Mutational analysis of a minibinder against ribokinase

The target is ribokinase from Alphaproteobacteria.

Target sequence: MITVFGSLNVDLLFNLDRLPAPGETVLTREIVQLPGGKGANQATAAAKAGAPTRFVGCVGEDGLGAPVLASLTAAGCDVSGVREVPGATGTAVVMVERSGENQIVVGSGANMAVVASMLESVALGPGDTLVCQMEIPPEATAAALAAARRAGARTILNLAPARPLPPEVLADVDLLIVNEGEAAVLAGSAAPPLETARGLAAAHELTCVVTLGGDGALAVTPDGRGCRVGTLAVQAVDTVGAGDAFVGVLAASLDVGMGLPNALHRASVAAGLTCTRPGAAAALPDAAEIDGRLSALARPVDLGDG

Starting minibinder sequence: GKLILPFTGYQVEFEMDTDNPNDFAIGRQILLAILELEEYKLEVEGEDTTAAIAEVKQALKELDEAEKAAQ

Predicted starting complex, target first:
């Protein structure tokens, strides 16, 4: 069972003719509401990829979280662990001009009410997987990882957005997923991704996965062994949500008993498919779509241990 | 009515349906997101955003008053 402990947002998209200049007022009558939040997106991706999945997080009493909960439920995700709290649902305010340029303002809202004690009603144990991101209070994330580790569950952390972490938090992580920028922030240097992954994997006794955008992904296990996967040759329409697709599908594939190379292969296919359609949650593929495209991507390459 | 969303350096005018309670919730949510950003700039980045914060708080107050008047 996958438990995603994380953020739920409503994305509020303003379709503008152009982004305003300084001091300018621009009129809009149209605000598009879309499901968002890295937690909700990763839970959707995992559930659609065929793993039993629940989401634990907070929504506001403003009613704006209800469509996101409905989207999670439609994907097959259990949302019984979601709490409604006073205040606003988390929000990404996105202003998009006709050219496709955008500006984003994020309001954390109800996501700041998430606490690790919310997991006490979830019987985490061996055979379970906890998935976290970096969009809820850091202390809630740290406590949740520690509690899941003590219970014998697998712990997955997607360090998004990037921030430095204390070594004691990383000691509770089995699988760390970062992009190149996030890896550099965490490592405190801009070394090549494979070197960074090997350093992090050895220092913290974890598997480190680094996503490389159009160059695919690599993974290094605690013993230093690496593997690399490419990406689908696709024309990208919208890369938003590709990272969440990768995380959710990787988690789902590992939870159902796939080995790491096969899980990376499946996750990279999912991220590529997500890029071919607009939206974050709306672009996430199901298991049939992913598995039908596996042969279009070469199998992962063993990088050895050094 | 009209709601002015005071982003730093520019504004977006949102046309609200005062008969739709969801539009009040949307407007409030956007203003709270802007407020969080301006407070972060003041407290963490050292940018003097006190005037922008006051403007957003005033917009929130006006939104709350408009919502009460619509009930």
């Amino acid at each position: 069972m996958i438990t995603v402990f994380g953020s739920l947002n409503v994305d509020l998209l303003f379709n503008l003719d152009r982004l305003p200049a300084p001091g300018e007022t621009v009129l809009t009558r149209e605000i598009v509401q879309l499901p968002g939040g890295k937690g909700a997106n990763q839970a959707t991706a995992a559930a659609k990829a065929g793993a039993p999945t629940r989401f634990v997080g907070c929504v506001g009493e403003d009613g704006l979280g209800a469509p996101v909960l409905a989207s999670l439920t439609a994907a097959g995700c259990d949302v019984s662990g979601v709490r409604e709290v006073p205040g606003a649902t988390g929000t990404a305010v996105v202003m998009v001009e006709r050219s496709g340029e955008n500006q984003i303002v994020v309001g954390s809202g109800a996501n700041m009410a998430v606490v690790a004690s919310m997991l006490e009603s979830v019987a985490l144990g061996p055979g379970d997987t906890l998935v976290c991101q970096m969009e809820i209070p850091p202390e809630a994330t740290a406590a949740a990882l520690a509690a899941a580790r003590r219970a014998g569950a697998r712990t997955i952390l997607n360090l998004a957005p990037a921030r430095p972490l204390p070594p004691e938090v990383l000691a509770d992580v089995d699988l760390l997923i970062v992009n190149e920028g996030e890896a550099a922030v965490l490592a405190g240097s801009a070394a090549p991704p494979l070197e960074t992954a090997r350093g992090l994997a050895a220092a913290h006794e974890l598997t480190c996965v680094v996503t490389l955008g159009g160059d695919g992904a690599l993974a290094v296990t605690p013993d230093g062994r690496g593997c690399r996967v490419g990406t689908l040759a696709v024309q990208a329409v919208d890369t938003v949500g590709a990272g969440d697709a990768f995380v959710g599908v990787l988690a789902a594939s590992l939870d159902v008993g796939m080995g790491l190379p096969n899980a990376l292969h499946r996750a990279s296919v999912a991220a590529g498919l997500t890029c071919t359609r607009p939206g974050a949650a709306a672009a996430l593929p199901d298991a049939a779509e992913i598995d039908g495209r596996l042969s279009a991507l070469a199998r992962p390459v063993d990088l050895g241990d050094g | 009515g009209k709601l002015i969303l005071p982003f730093t350096g520019y504004q977006v005018e949102f046309e609200m349906d005062t008969d739709n309670p969801n539009d009040f919730a949307i407007g409030r949510q956007i203003l709270l997101a802007i407020l969080e950003l301006e407070e972060y700039k003041l407290e963490v980045e050292g940018e003097d955003t006190t005037a922008a914060i006051a403007e957003v708080k005033q917009a929130l107050k006006e939104l709350d008053e408009a919502e009460k008047a619509a009930q």

All structures and mutational effects described here are computed predictions, not experimental measurements.

(1) Ile26→Arg, in the binder's first helix, weakens the modelled interaction relative to the starting design, which remains the template on which variants are built. Ile26 rests against target Leu64, whereas the arginine variant cannot be placed reliably on the target. A long, charged side chain is probably a poor partner for this nonpolar surface.

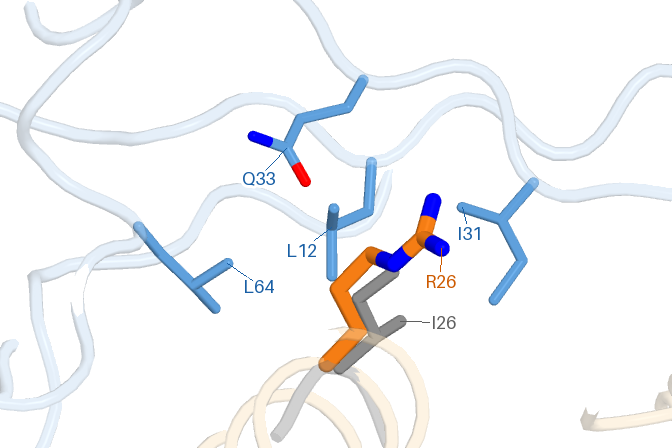
Ile26→Arg, with the old side chain in gray, the new one in orange, and target Leu12, Ile31, Gln33 and Leu64 in blue. Only one of the repeated predictions is pictured each time, with dashes for its possible hydrogen bonds; the text goes by what most predictions agree on, which may be fewer bonds.

(2) With Glu36→Met, further along that helix, the modelled interaction also gets weaker. Glu36 lies against target Gly107 and Ser108 and hydrogen-bonds to both the backbone and the side chain of the serine. The variant's binding mode is uncertain, but methionine cannot reproduce a carboxylate's hydrogen bonds, which may account for the loss.

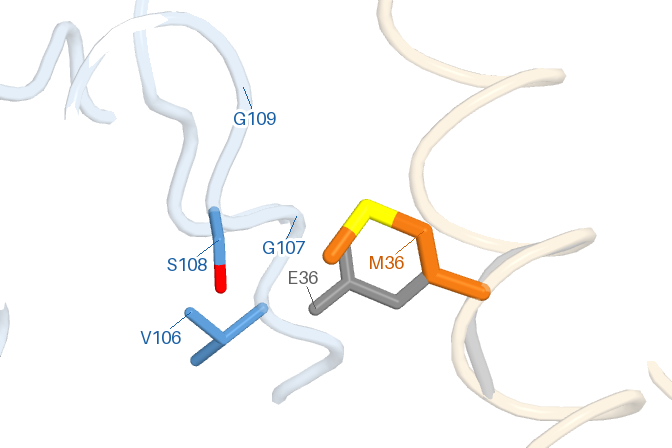
Glu36→Met, superimposed on the template's pose, with target Val106, Gly107, Ser108 and Gly109.

(3) Ile30→Leu gives a weaker modelled interaction. From the first helix, Ile30 meets a hydrophobic patch formed by Leu12, Phe14 and Val93 on the target's strands, and no dependable arrangement emerges with leucine. Since the two side chains are isomers, the patch appears to select for shape as well as hydrophobicity.

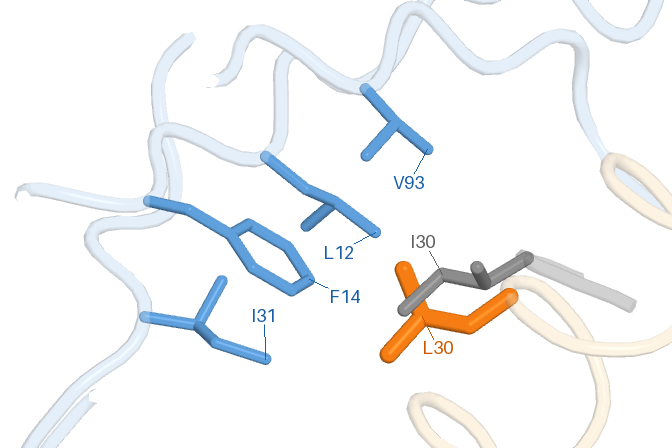
Ile30→Leu beside target Leu12, Phe14, Ile31 and Val93.

(4) Glu15→Arg, in the binder's second strand, weakens the modelled interaction. Glu15 pairs its backbone with target Thr28 and forms a salt bridge with target Arg29. The new contacts cannot be assigned, but reversing the charge would be expected to turn that attraction into repulsion.

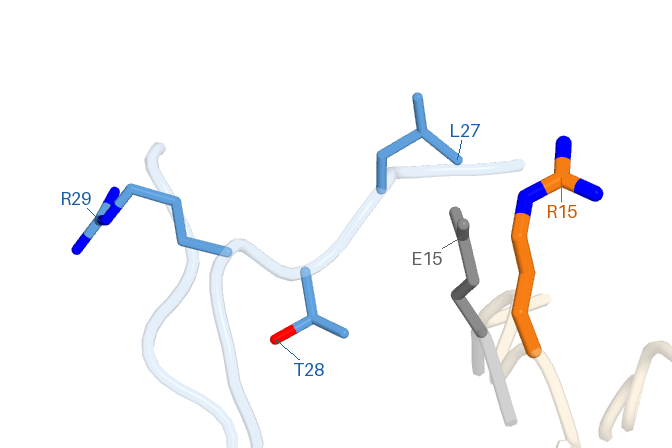
Glu15→Arg with target Leu27, Thr28 and Arg29.

(5) After Phe14→Gly in the same binder strand, the modelled interaction is weaker. The phenyl ring contacts target Ile31 in the template, and the glycine variant has no well-defined docking. Glycine removes the nonpolar side chain and makes the backbone more flexible, and either change could unsettle a strand that pairs with the target.

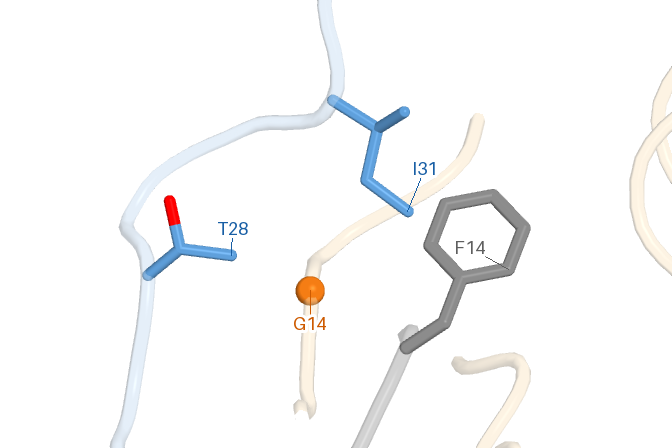
Binder Phe14→Gly with target Thr28 and Ile31.

(6) The combination Leu5→Pro + Phe7→Asp + Tyr10→Ile makes the modelled interaction weaker. In the template's first strand, Leu5 touches target Phe14, and Phe7 covers target Val93, Met95 and Val105. Tyr10, in the following loop, contacts target Pro20 and Met95 and hydrogen-bonds to target Gln103. The variant's position is unresolved. Proline in a strand and a charge against hydrophobic residues are both plausible causes, although no mutation is tested separately.

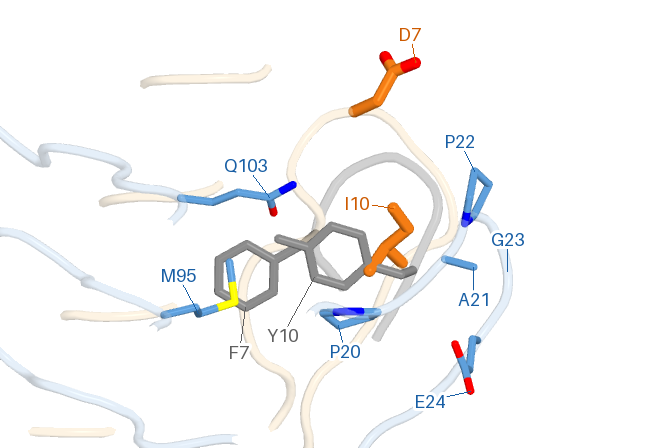
Tyr10→Ile and Phe7→Asp with target Pro20 to Glu24, Met95 and Gln103.

(7) Val12→Lys + Glu13→Val + Glu15→Arg likewise weakens the modelled interaction. All three lie in the binder's second strand, where Val12 contacts target Phe14, and Glu13 lies against target Leu27 while pairing with the backbone of target Val26 and Thr28. No trustworthy complex is predicted for the variant. Glu15→Arg is already unfavorable alone, so the result says little about the other two mutations.

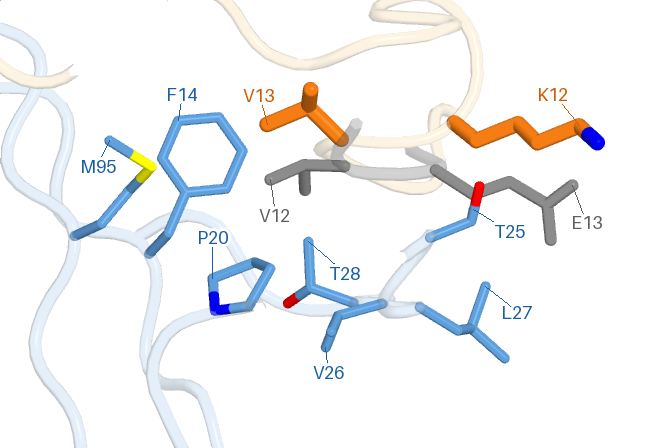
Glu13→Val and Val12→Lys, overlaid on the template's pose, with target Phe14, Pro20, Thr25 to Thr28 and Met95.

(8) Leu3→Tyr, in the binder's first strand, makes the modelled interaction much stronger, and this variant becomes the template. Neither side chain keeps a consistent contact with the target, so direct contacts do not explain the gain. Elsewhere, binder Ile4 gains target Leu27, binder Phe7 trades target Val105 for Phe14, and binder Tyr10 picks up Val105. Binder Leu5 leaves target Phe14, and binder Gly9 loses its backbone hydrogen bond to target Gly23. The tyrosine may act indirectly, by changing how the binder's strands sit.

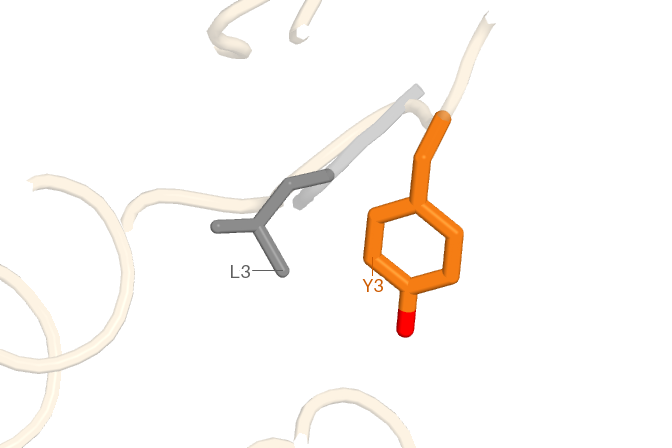
Leu3→Tyr, with the earlier binder laid onto the new pose and no target residue near enough to be drawn.

(9) With Val12→His, the modelled interaction becomes much weaker. In the current template, Val12 sits against target Leu16 and Met95, while the histidine variant finds no convincing placement. A larger, more polar ring probably fits badly into this hydrophobic space beside the paired strands.

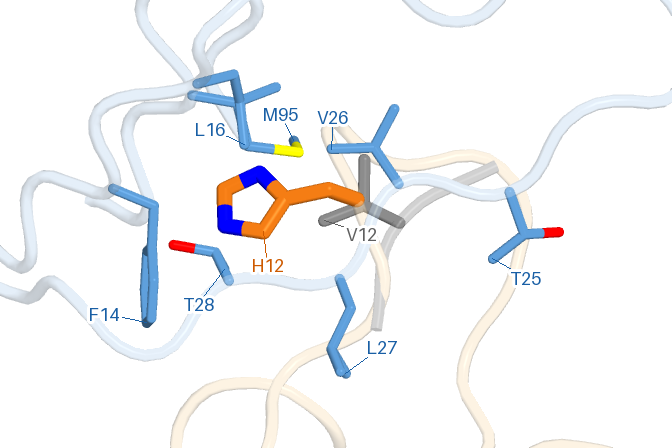
Val12→His, superimposed on the template's pose, with target Phe14, Leu16, Thr25 to Thr28 and Met95.

(10) Gln29→Ala, in the first helix, greatly strengthens the modelled interaction and joins Tyr3 in the template. Gln29 contacts target Leu64 and Thr91 and hydrogen-bonds to target Asp62 and the backbone of Thr89. Alanine retains only the Thr91 contact. The glutamine's hydrogen bonds may not repay the cost of desolvating and ordering a flexible polar side chain, and alanine also tends to stabilize helices.

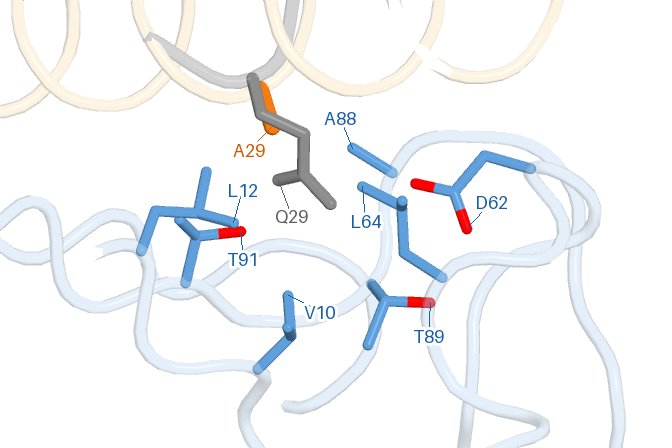
Gln29→Ala among target residues including Asp62, Leu64, Thr89 and Thr91.

(11) Leu37→Ile leaves the modelled interaction essentially unchanged and is not retained. Leu37, in the first helix, presses on target Val105, which isoleucine only grazes. Binder Ala33 also loses Val105, while binder Val12 gains target Pro20 and Met95. These small changes may offset one another.

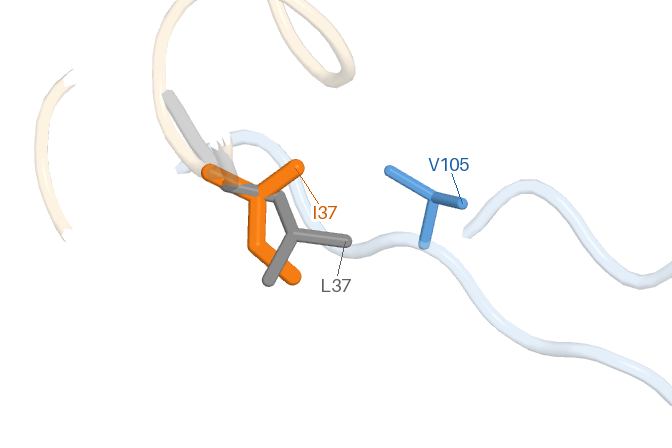
Leu37→Ile next to target Val105.

(12) With Ala25→Ile, the modelled interaction is about as strong as before, and the template keeps alanine. The larger helix side chain adds target Asp62 to the existing Leu64 contact, and binder Val12 gains target Pro20 and Met95. However, binder Phe14, Ile26 and Ala33 lose target Ile31, Leu12 and Val105, respectively. The extra bulk seems to redistribute packing without improving it.

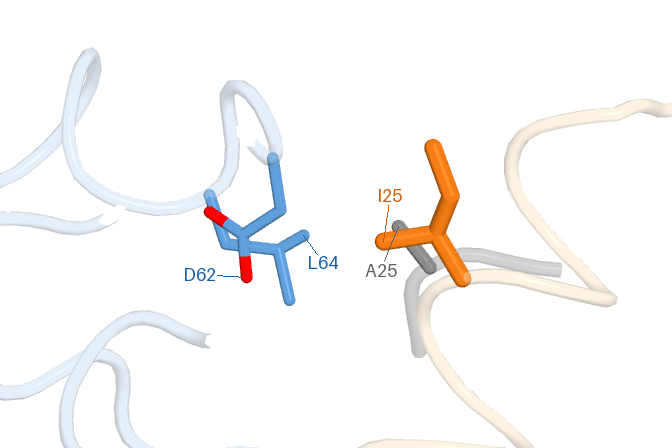
Ala25→Ile with target Asp62 and Leu64.

(13) Ile4→Val makes no appreciable difference to the modelled interaction, so the template stands. Both side chains reach target Leu27 from the first strand, which suggests that the shorter one suffices. Binder Ile26 and Ala33 lose their respective contacts with target Leu12 and Val105, at no evident cost.

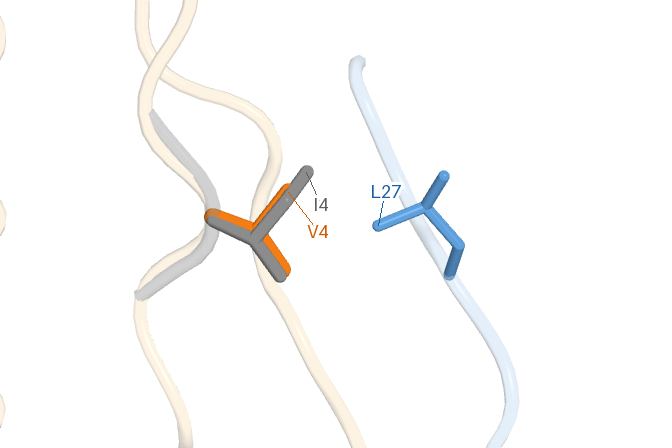
Ile4→Val beside target Leu27.

(14) Under Ala33→Thr, the modelled interaction holds roughly steady, and the mutation is not carried forward. Alanine touches only target Val105, whereas threonine also reaches target Val93, Val106 and Gly107. Binder Ile26 meanwhile loses target Leu12. This helix position apparently has room for a slightly larger residue, but the wider contact brings no predicted benefit.

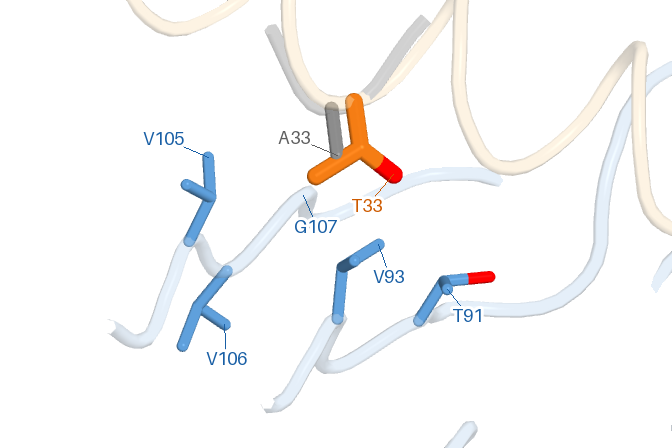
Ala33→Thr with target Thr91, Val93, Val105, Val106 and Gly107.

(15) Phe14→Arg + Glu15→Lys + Ile34→Pro weakens the modelled interaction sharply. In the template, binder Phe14 contacts target Phe14, Arg29 and Ile31, Glu15 forms its salt bridge with Arg29, and Ile34 just brushes target Val105. The variant cannot be positioned with confidence. Two positive charges near Arg29 could repel the target, and proline could distort the first helix, but their contributions cannot be separated.

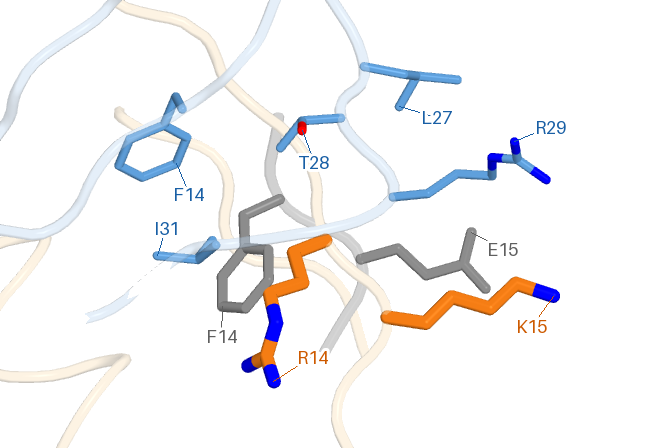
Binder Phe14→Arg and Glu15→Lys with target Phe14, Leu27, Thr28, Arg29 and Ile31.

(16) Tyr10→Leu + Phe14→Trp + Asn22→Ile strengthens the modelled interaction, and all three enter the template. Leu10 keeps target Met95 but gives up the tyrosine's contacts with Gln103 and Val105. Trp14 retains target Arg29 and Ile31 and exchanges target Phe14 for Thr28. In the first helix, Asn22 only skims target Gln33 and Leu64, whereas Ile22 settles against Gly63 and Leu64. Elsewhere, binder Val12 trades target Leu16 for Phe14, binder Ile26 gains target Gln33, and binder Phe7 and Ala33 lose target Met95 and Val105, respectively. Better nonpolar packing is a plausible explanation, although no single mutation can be credited.

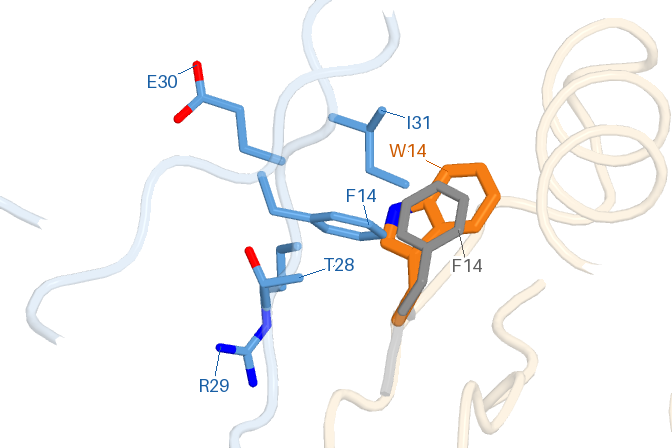
Binder Phe14→Trp with target Phe14, Thr28, Arg29, Glu30 and Ile31.

The best design overall is variant 16, which carries Leu3→Tyr + Tyr10→Leu + Phe14→Trp + Asn22→Ile + Gln29→Ala. Its modelled interaction is much stronger than that of the starting design, and its interface is predicted with confidence.

Final sequence: GKYILPFTGLQVEWEMDTDNPIDFAIGRAILLAILELEEYKLEVEGEDTTAAIAEVKQALKELDEAEKAAQ

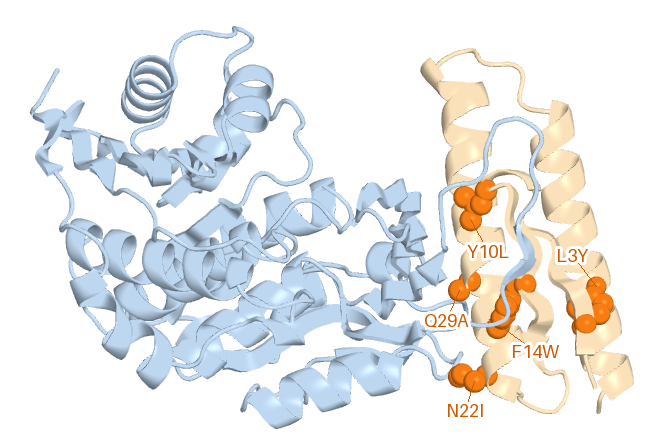
The whole final complex, with the target in pale blue, the binder in pale orange and the side chains that differ from the start as orange spheres.

For this target, the predictions favor a binder that combines strand pairing with a largely hydrophobic helix face. Binder Gln11, Glu13 and Glu15 supply the backbone hydrogen bonds to the target strand bearing Val26 and Thr28. Along this binder strand, the favored side chains are small and nonpolar at position 12, aromatic at 14, and acidic at 15, opposite target Arg29. Binder Phe7 and Leu10 add nonpolar contacts with target Phe14 and Met95, respectively.

On the helix, the favored design has isoleucines at 22 and 26 against target Leu64, and at 30 against target Leu12, Phe14 and Val93. Binder Glu36 supplies hydrogen bonds to target Ser108, and Leu37 covers target Val105. The largest predicted gains come from a small alanine at 29 and from tyrosine at 3, which makes no lasting target contact. The substitutions tried at 4, 25, 33 and 37 are tolerated without benefit.

The predictions argue against arginine at binder positions 15 and 26, histidine at 12, glycine at 14, methionine at 36, and even leucine at 30. Prolines within the strands or helix, and charges at 7, 12 or 14, also look unfavorable, although that evidence comes only from combined mutations.